A minibinder against the IS66 accessory protein TnpB

The target was the IS66 family insertion sequence element accessory protein TnpB, from Bacteroidota.

Target sequence: MITLNPDCRYFLYRVPVNINKSFYSLAAIVREQMHTTPVSRDVFIFLNNKRNQIKLLVWQGDGFAIFHKRLEEGTFELPVFLHDQQHVVISYSQLILILQGISLSRVHYRKRFHRENINH

Starting binder: DGDKIFTMSFTEFDKNGNEKTVTFKYDSSGDDPILTISFDGKTKTYDAKGLDEIALINLTLEEAEKLLQ

In silico complex, binder last:
């Protein structure tokens, strides 16, 4: 069953990829650049350079599956990466917001750290 | 409020690299939103009125599961 499970870990790869790549190439990125196995319960997320295409690489126990969404207009909003990170782990809820085109910064709009970004 | 026109596809690969793909196209640019499902050279179009993005994602995942088996 192709299912986005709330209990999975979702690994968003920082470097844009050529979205035309096969699952073989995406799996190689997981092994070689992310230093982990694509044959796991983890879900690996890739974006193209224009950020209008997203692919999820999923191991289903007997083979790989790819979920691919392409926007005709607009781009996917990304979470903030820490410097030095090649990937970020996001939650199911964050993934759903990304897929819906909702800004993650607007969802958590409160307070103190917001006003630290205000320049005077 | 969300994306007006997009495609989603689900591709399964067996251990030999053979693949099957189901493609969904959502188009809400007209009066009523339309969902088009393409699989095995066949195309079907549905009225998608009343579906939010979460419901649409879940519907497409469920339909892909049925079609891909």
């Amino acid at each position: 069953m192709i299912t986005l499970n709330p209990d999975c870990r979702y690994f968003l790869y920082r470097v844009p990829v050529n979205i035309n790549k096969s699952f073989y190439s995406l799996a190689a990125i997981v092994r070689e650049q992310m230093h982990t196995t694509p044959v796991s319960r983890d879900v690996f997320i890739f974006l193209n350079n224009k950020r209008n295409q997203i692919k999820l690489l999923v191991w289903q126990g007997d083979g790989f599956a790819i979920f691919h969404k392409r926007l005709e207009e607009g781009t996917f909003e990304l979470p903030v990466f820490l410097h030095d990170q090649q990937h970020v782990v996001i939650s199911y809820s964050q993934l759903i917001l990304i897929l819906q085109g909702i800004s993650l910064s607007r969802v958590h709009y409160r307070k103190r750290f917001h006003r630290e970004n205000i320049n005077h | 409020d969300g994306d007006k026109i997009f495609t989603m596809s689900f591709t399964e690969f067996d251990k030999n690299g053979n693949e099957k793909t189901v493609t969904f196209k959502y188009d809400s640019s007209g009066d009523d939103p339309i969902l088009t499902i393409s699989f095995d050279g066949k195309t079907k179009t549905y009225d998608a009125k009343g579906l939010d993005e979460i419901a649409l994602i879940n519907l497409t995942l469920e339909e892909a599961e049925k079609l891909l088996q």

All complexes described here were computed, and every outcome is a prediction drawn from them rather than a measurement.

The first trial took the starting binder as its template and changed Asp3 to Ser, Phe6 to Asp and Thr11 to Val. The modelled interface deteriorated sharply. In the template, Asp3 formed a salt bridge with target Lys69, and Phe6, on the binder's first strand, lay against target Lys69 and Leu71. The variant could not be placed reliably. Losing both an ion pair and a nonpolar ring was a plausible cause, although no mutation was isolated.

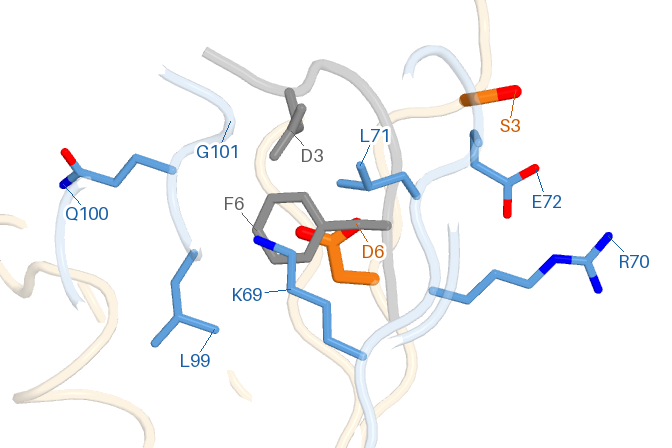
Phe6 to Asp and Asp3 to Ser near target Lys69 and Leu71, with old side chains gray, new ones orange and target residues blue. Dashes in these pictures mark polar contacts in a single prediction; the text follows the consensus of the predictions, so the two can differ.

Ser9 to Glu, Phe10 to Met and Lys15 to Asn left the modelled interface about the same, and the template was kept. Position 9 retained its backbone hydrogen bond to target His68, an interaction that needs no particular side chain. Methionine met target Ile2 and Phe67 as phenylalanine had, suggesting that a flexible hydrophobic group could serve there. Asn15 only grazed target Asp62.

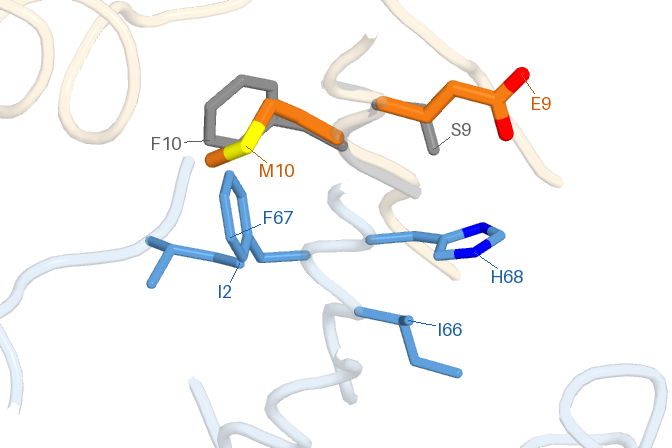
Phe10 to Met and Ser9 to Glu beside target Ile2, Phe67 and His68.

With Phe6 to Tyr, Phe13 to Leu and Glu65 to Gly, the modelled interface deteriorated. Tyr6 preserved the old ring's contacts. Leu13 still reached target Phe23 but lost target Phe64 and Ile66, including the backbone bond to Phe64. Gly65, in the second helix, scarcely reached target Met1, and the binder's Asp3 salt bridge disappeared. Any of these losses could have contributed.

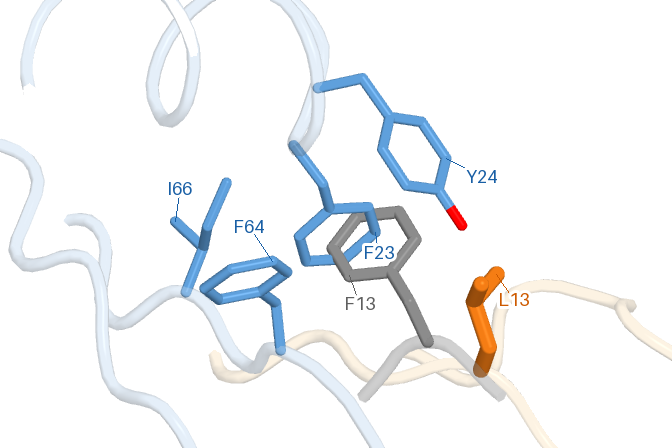
Phe13 to Leu among target Phe23, Phe64 and Ile66.

The fourth trial combined Ile5 to Ala, Thr7 to Ser and Phe13 to Trp, and the modelled interface again deteriorated. The backbone bonds from these positions to target Glu72, Arg70 and Phe64 survived. Tryptophan rested on target Phe23 and Ile66 but no longer packed against Phe64. The larger ring may have fitted less well, or removing the β-branched residues may have weakened the strand.

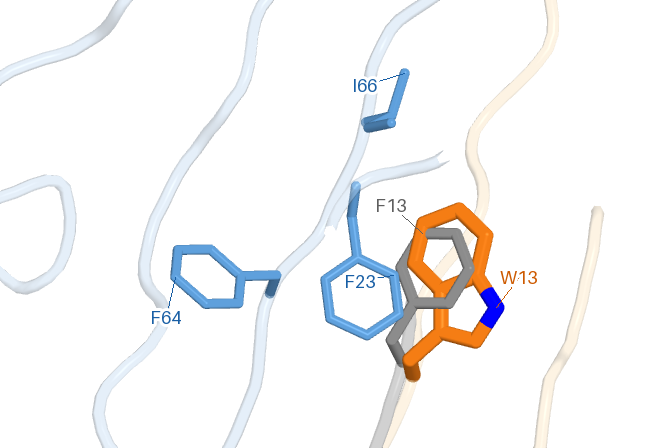
Phe13 to Trp among target Phe23, Phe64 and Ile66.

Glu53 to Tyr, alone in the first helix, made no appreciable difference to the modelled interface and was not retained. Tyrosine gave up the salt bridge to target Lys69 while staying against target Gln100. Elsewhere, binder Asp3 and Glu12 gained hydrogen bonds to the target backbone. The bridge therefore seemed dispensable, or at least replaceable.

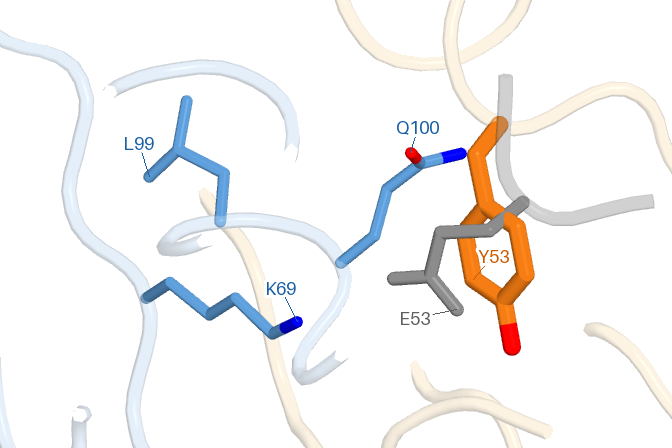
Glu53 to Tyr near target Lys69, Leu99 and Gln100.

A large deterioration of the modelled interface followed Ile5 to Thr, Phe6 to Met and Asn16 to His. Thr5 lost the backbone bond to target Glu72, and Met6 reached target Lys69 but not Leu71. Binder Asp3 also let go of Lys69 and Leu71, while position 16 had no lasting contact in either form. The beginning of the strand appeared to have loosened from the target.

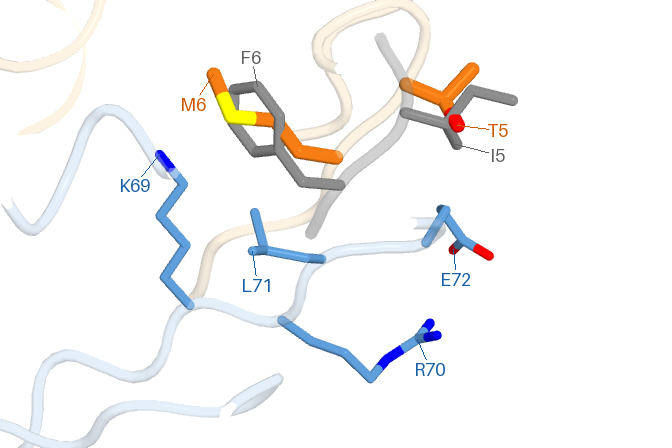
Phe6 to Met and Ile5 to Thr beside target Lys69, Leu71 and Glu72.

The seventh trial changed only Phe6 to Tyr. The modelled interface improved, and this variant became the template. Tyrosine lay against the same target residues, Lys69 and Leu71, and binder Leu59 gained contact with target Met1. A ring with a polar tip may suit a surface shared by lysine and leucine, but no new hydrogen bond explained the gain. The result suggested that the third trial had suffered from its other mutations.

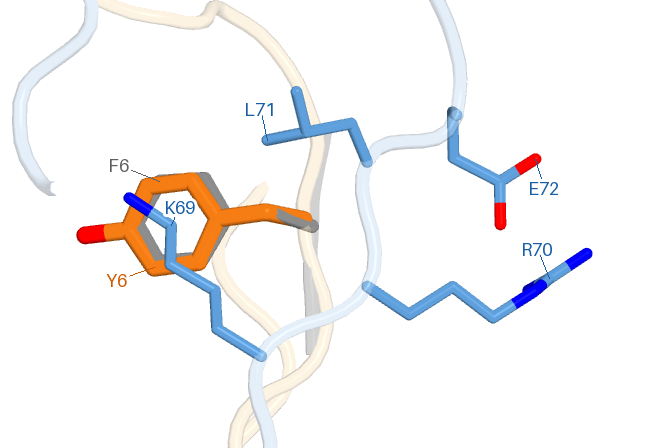
Phe6 to Tyr beside target Lys69 and Leu71.

Asp1 to Ser, Gly2 to Asn and Ile5 to Val improved the modelled interface further, and all were carried forward. The binder's previously little-engaged amino terminus now met a target helix and the loop after it: Ser1 rested against Gln100, and Asn2 hydrogen-bonded to the backbones of Gln100 and Gly101. Val5 reproduced isoleucine's contacts with target Glu72, making the new terminal attachment the likelier explanation.

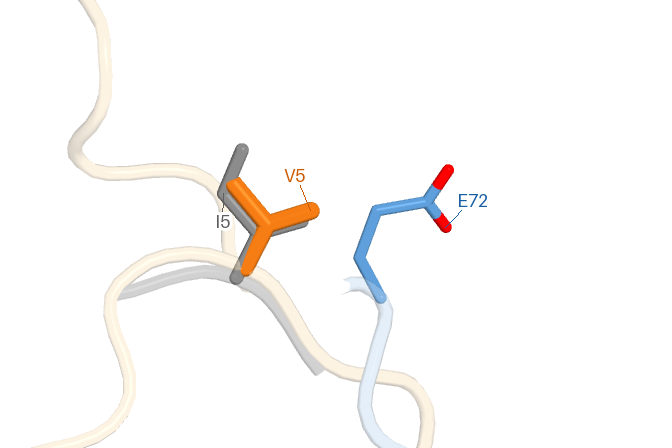
Ile5 to Val next to target Glu72.

When Phe10 to Leu, Lys25 to Arg and Asn58 to Gln were introduced, the modelled interface deteriorated. Leu10 kept target Ile2 and exchanged Met1 for Phe67, while Arg25 gained a salt bridge to target Glu72. The longer Gln58, however, lost asparagine's hydrogen bond to the backbone of target Leu4, and binder Val22 and Phe24 parted from Met1. A poorer hold on the target's amino terminus may have outweighed the new ion pair.

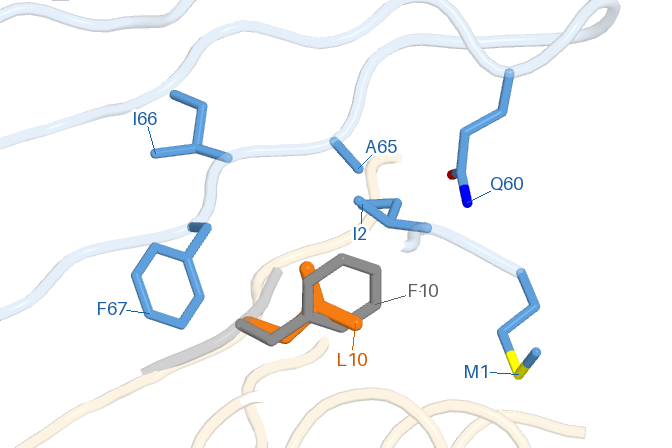
Phe10 to Leu near target Met1, Ile2 and Phe67.

The tenth trial made Asp3 to Arg, Tyr6 to Leu and Glu53 to Asp, and the modelled interface deteriorated severely. Positions 3 and 53 lost their salt bridges to target Lys69, consistent with reversing one charge and shortening the reach of the other. Leu6, like methionine earlier, missed target Leu71, and binder Asn2 lost its hydrogen bonds. The damage could not be assigned to one mutation.

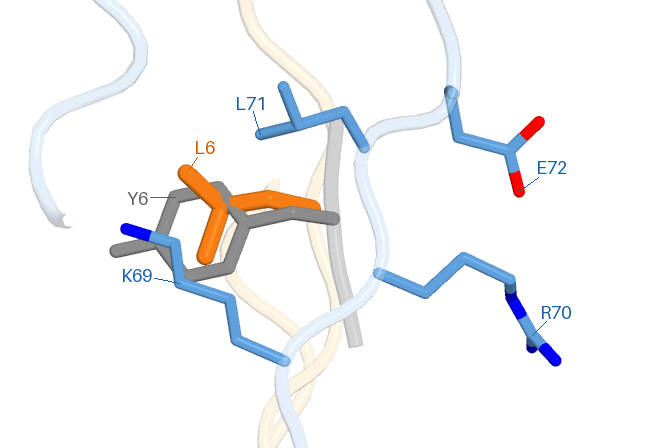
Tyr6 to Leu beside target Lys69 and Leu71.

Met8 to Thr, Leu59 to Asn and Leu61 to Ile caused the modelled interface to deteriorate. Methionine had spanned target Phe67 and Lys69, whereas the shorter threonine reached only Phe67. Polar Asn59 merely brushed target Met1, Ile61 made no lasting contact, and other binder residues withdrew from target Met1 and Ile2. Nonpolar coverage thus seemed to suffer at both the strand and the target's terminus.

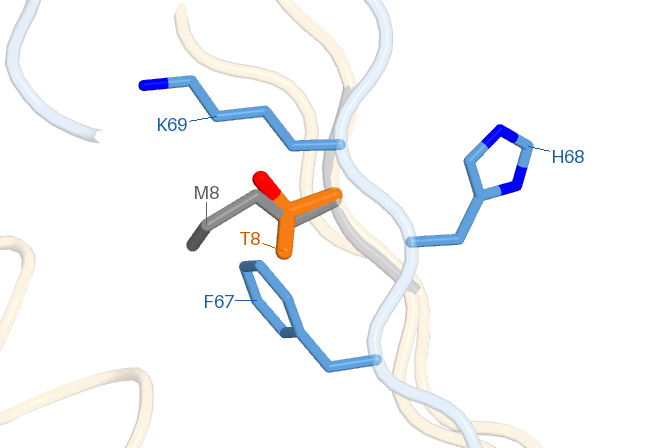
Met8 to Thr opposite target Phe67, His68 and Lys69.

After Val5 to Ile, Met8 to Gln and Glu12 to Met, the modelled interface deteriorated greatly. Position 5 kept its contacts. Glutamine, close to methionine in length but polar, held target Phe67 and lost Lys69, hinting that length alone was insufficient at position 8. Met12 also could not replace glutamate's hydrogen bond to the backbone of target Met1, so the cause may have been shared.

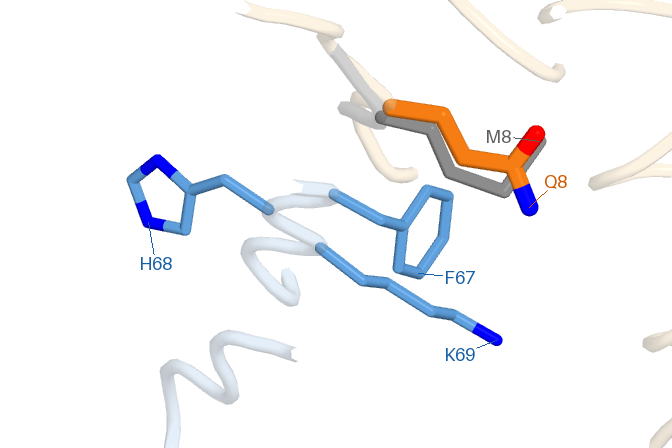
Met8 to Gln opposite target Phe67, His68 and Lys69.

The thirteenth trial changed Leu59 to Ala alone, and the modelled interface deteriorated sharply. Leucine, in a binder loop, had lain against target Met1, and alanine made no stable contact. Binder Val22 also lost Met1, while Ser1 and Asn2 lost interactions with target Gln100. Such scattered effects suggested that leucine's bulk helped position the binder as well as covering methionine.

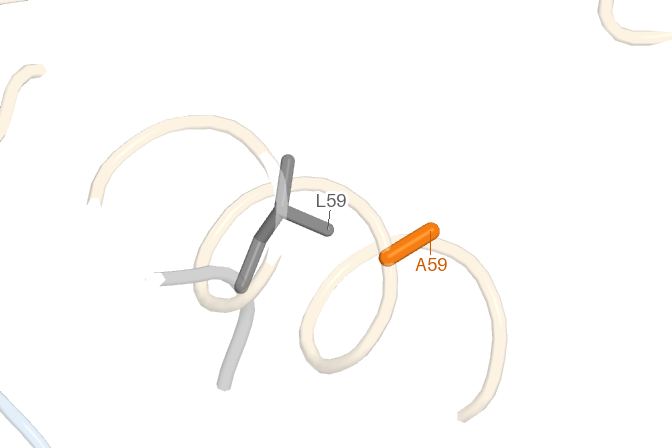
Leu59 to Ala, with the old binder laid onto the new pose and no target residue close enough to be drawn.

With Phe10 to Leu, Leu61 to Phe and Ala64 to Ile, the modelled interface improved, giving a new template. Leu10 sat against target Ile2 and Phe67, but Phe61 only skimmed target Met1 and Ile64 had no persistent target contact. The contacts did not explain the gain, though larger hydrophobic groups in the second helix might have firmed up the binder itself. Leu10 had also appeared in the unfavorable ninth trial, so its company evidently mattered.

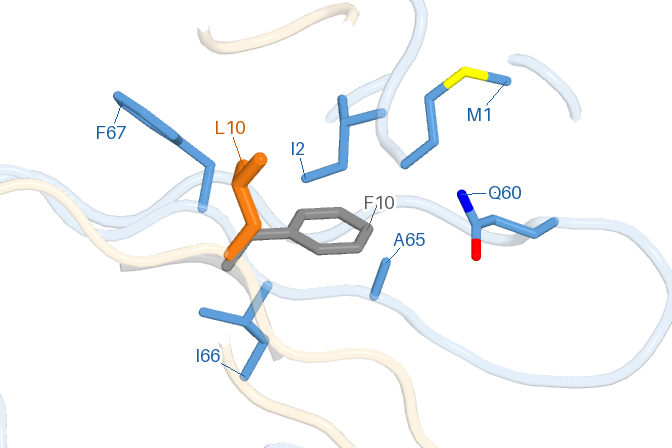
Phe10 to Leu with target Met1, Ile2 and Phe67.

Asn2 to Gly, Asp3 to Tyr and Val5 to Ala left the modelled interface essentially unchanged and were not adopted. Tyr3 kept target Leu71, spread onto Thr75, Phe76, Gln100 and Gly101, and hydrogen-bonded to the Thr75 backbone. Gly2 lost the bond to target Gly101, while Ala5 maintained its contacts. The wider footprint brought no net benefit, perhaps because the smaller neighbors made this segment more flexible.

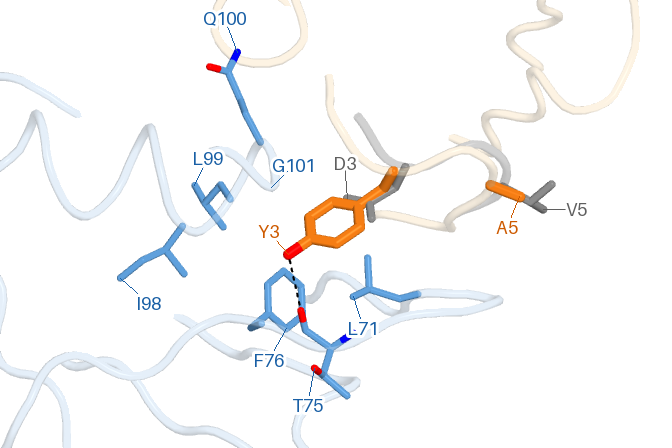
Asp3 to Tyr and Val5 to Ala, with target Leu71, Thr75, Phe76 and Gln100.

The sixteenth trial tested Phe13 to Leu alone. The modelled interface held about level, and the template kept phenylalanine. Leucine lost target Ile66 but retained Phe23 and the backbone bond to Phe64, while binder Thr11 and Glu19 joined in against Phe23. This tolerance cast suspicion on Glu65 to Gly in the third trial, although the template had since changed.

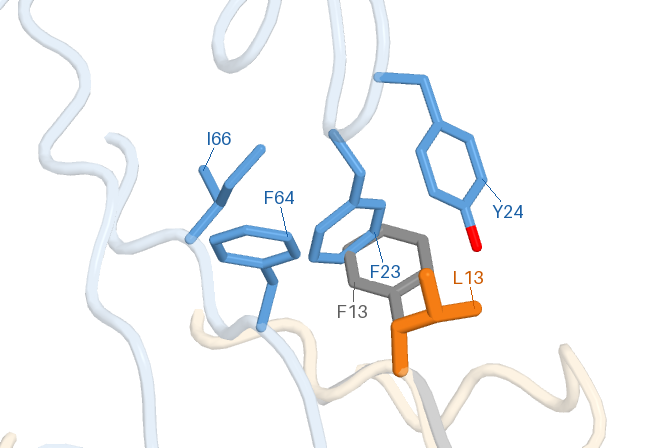
Phe13 to Leu with target Phe23, Phe64 and Ile66.

Met8 to Glu, Asp14 to Ser and Glu53 to Val brought a large deterioration of the modelled interface. The binder shifted, Glu8 left target Phe67 and Lys69, and Asn2 lost its hydrogen bonds. Val53 traded the Lys69 salt bridge for target Ile96, Leu99 and Gln100, and Ser14 engaged target Phe23 and Phe64, without making up the loss. A charge at the formerly nonpolar position 8 was a likely contributor.

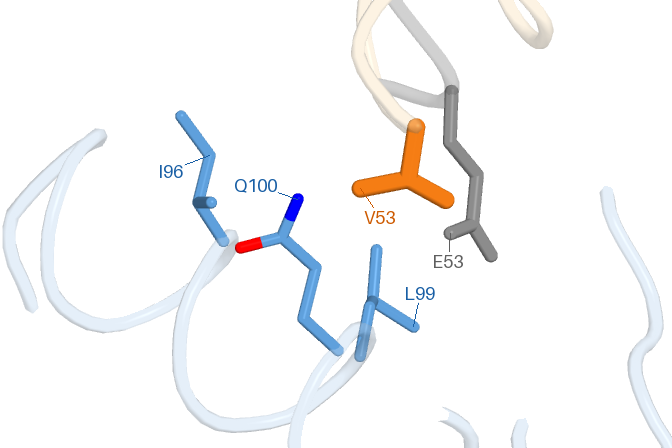
Glu53 to Val near target Ile96, Leu99 and Gln100, with the old binder laid onto the new pose.

Following Ser9 to Ile, Asn58 to Val and Phe61 to Val, the modelled interface was much as before, and the template stood. Ile9 added side-chain contact with target His68 to the existing backbone bond, while positions 58 and 61 remained marginal to the target's amino terminus. As with glutamate earlier, position 9 appeared to tolerate quite different chemistry.

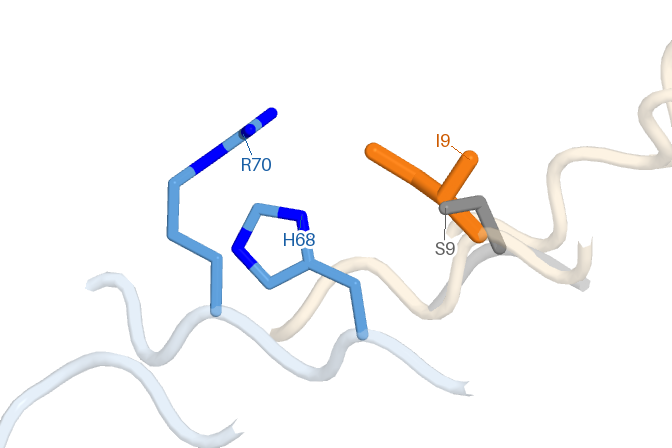
Ser9 to Ile beside target His68 and Arg70.

The best design overall came from the fourteenth trial, and its modelled interface was confidently predicted and greatly improved over the start. It carried Asp1 to Ser, Gly2 to Asn, Ile5 to Val, Phe6 to Tyr, Phe10 to Leu, Leu61 to Phe and Ala64 to Ile.

Final binder: SNDKVYTMSLTEFDKNGNEKTVTFKYDSSGDDPILTISFDGKTKTYDAKGLDEIALINLTFEEIEKLLQ

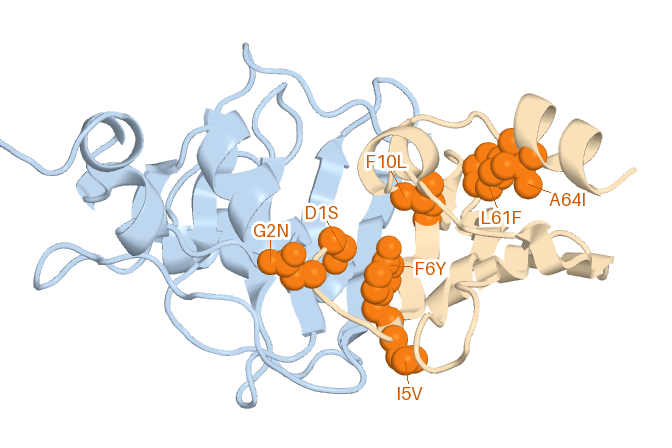
The whole final complex, with the target pale blue, the binder pale orange and side chains that differ from the start as orange spheres.

The predictions favored a binder strand paired with the target from Phe64 to Glu72 through the backbones of binder positions 5, 7, 9, 11 and 13. Along that strand they preferred an aromatic ring at 6, best as tyrosine, over target Lys69 and Leu71; methionine at 8 across target Phe67 and Lys69; a hydrophobic group at 10 against target Ile2 and Phe67; and phenylalanine or leucine at 13 against target Phe23. Around the strand, they favored keeping binder Leu59 and an amino terminus hydrogen-bonded to target Gln100 and Gly101. Binder position 9 was permissive, and the Glu53 salt bridge was replaceable. The clearest thing to avoid was shortening Leu59 to alanine. Every variant with a nonaromatic residue at 6 or a polar one at 8 also had a poorer modelled interface, although those mutations always came with others.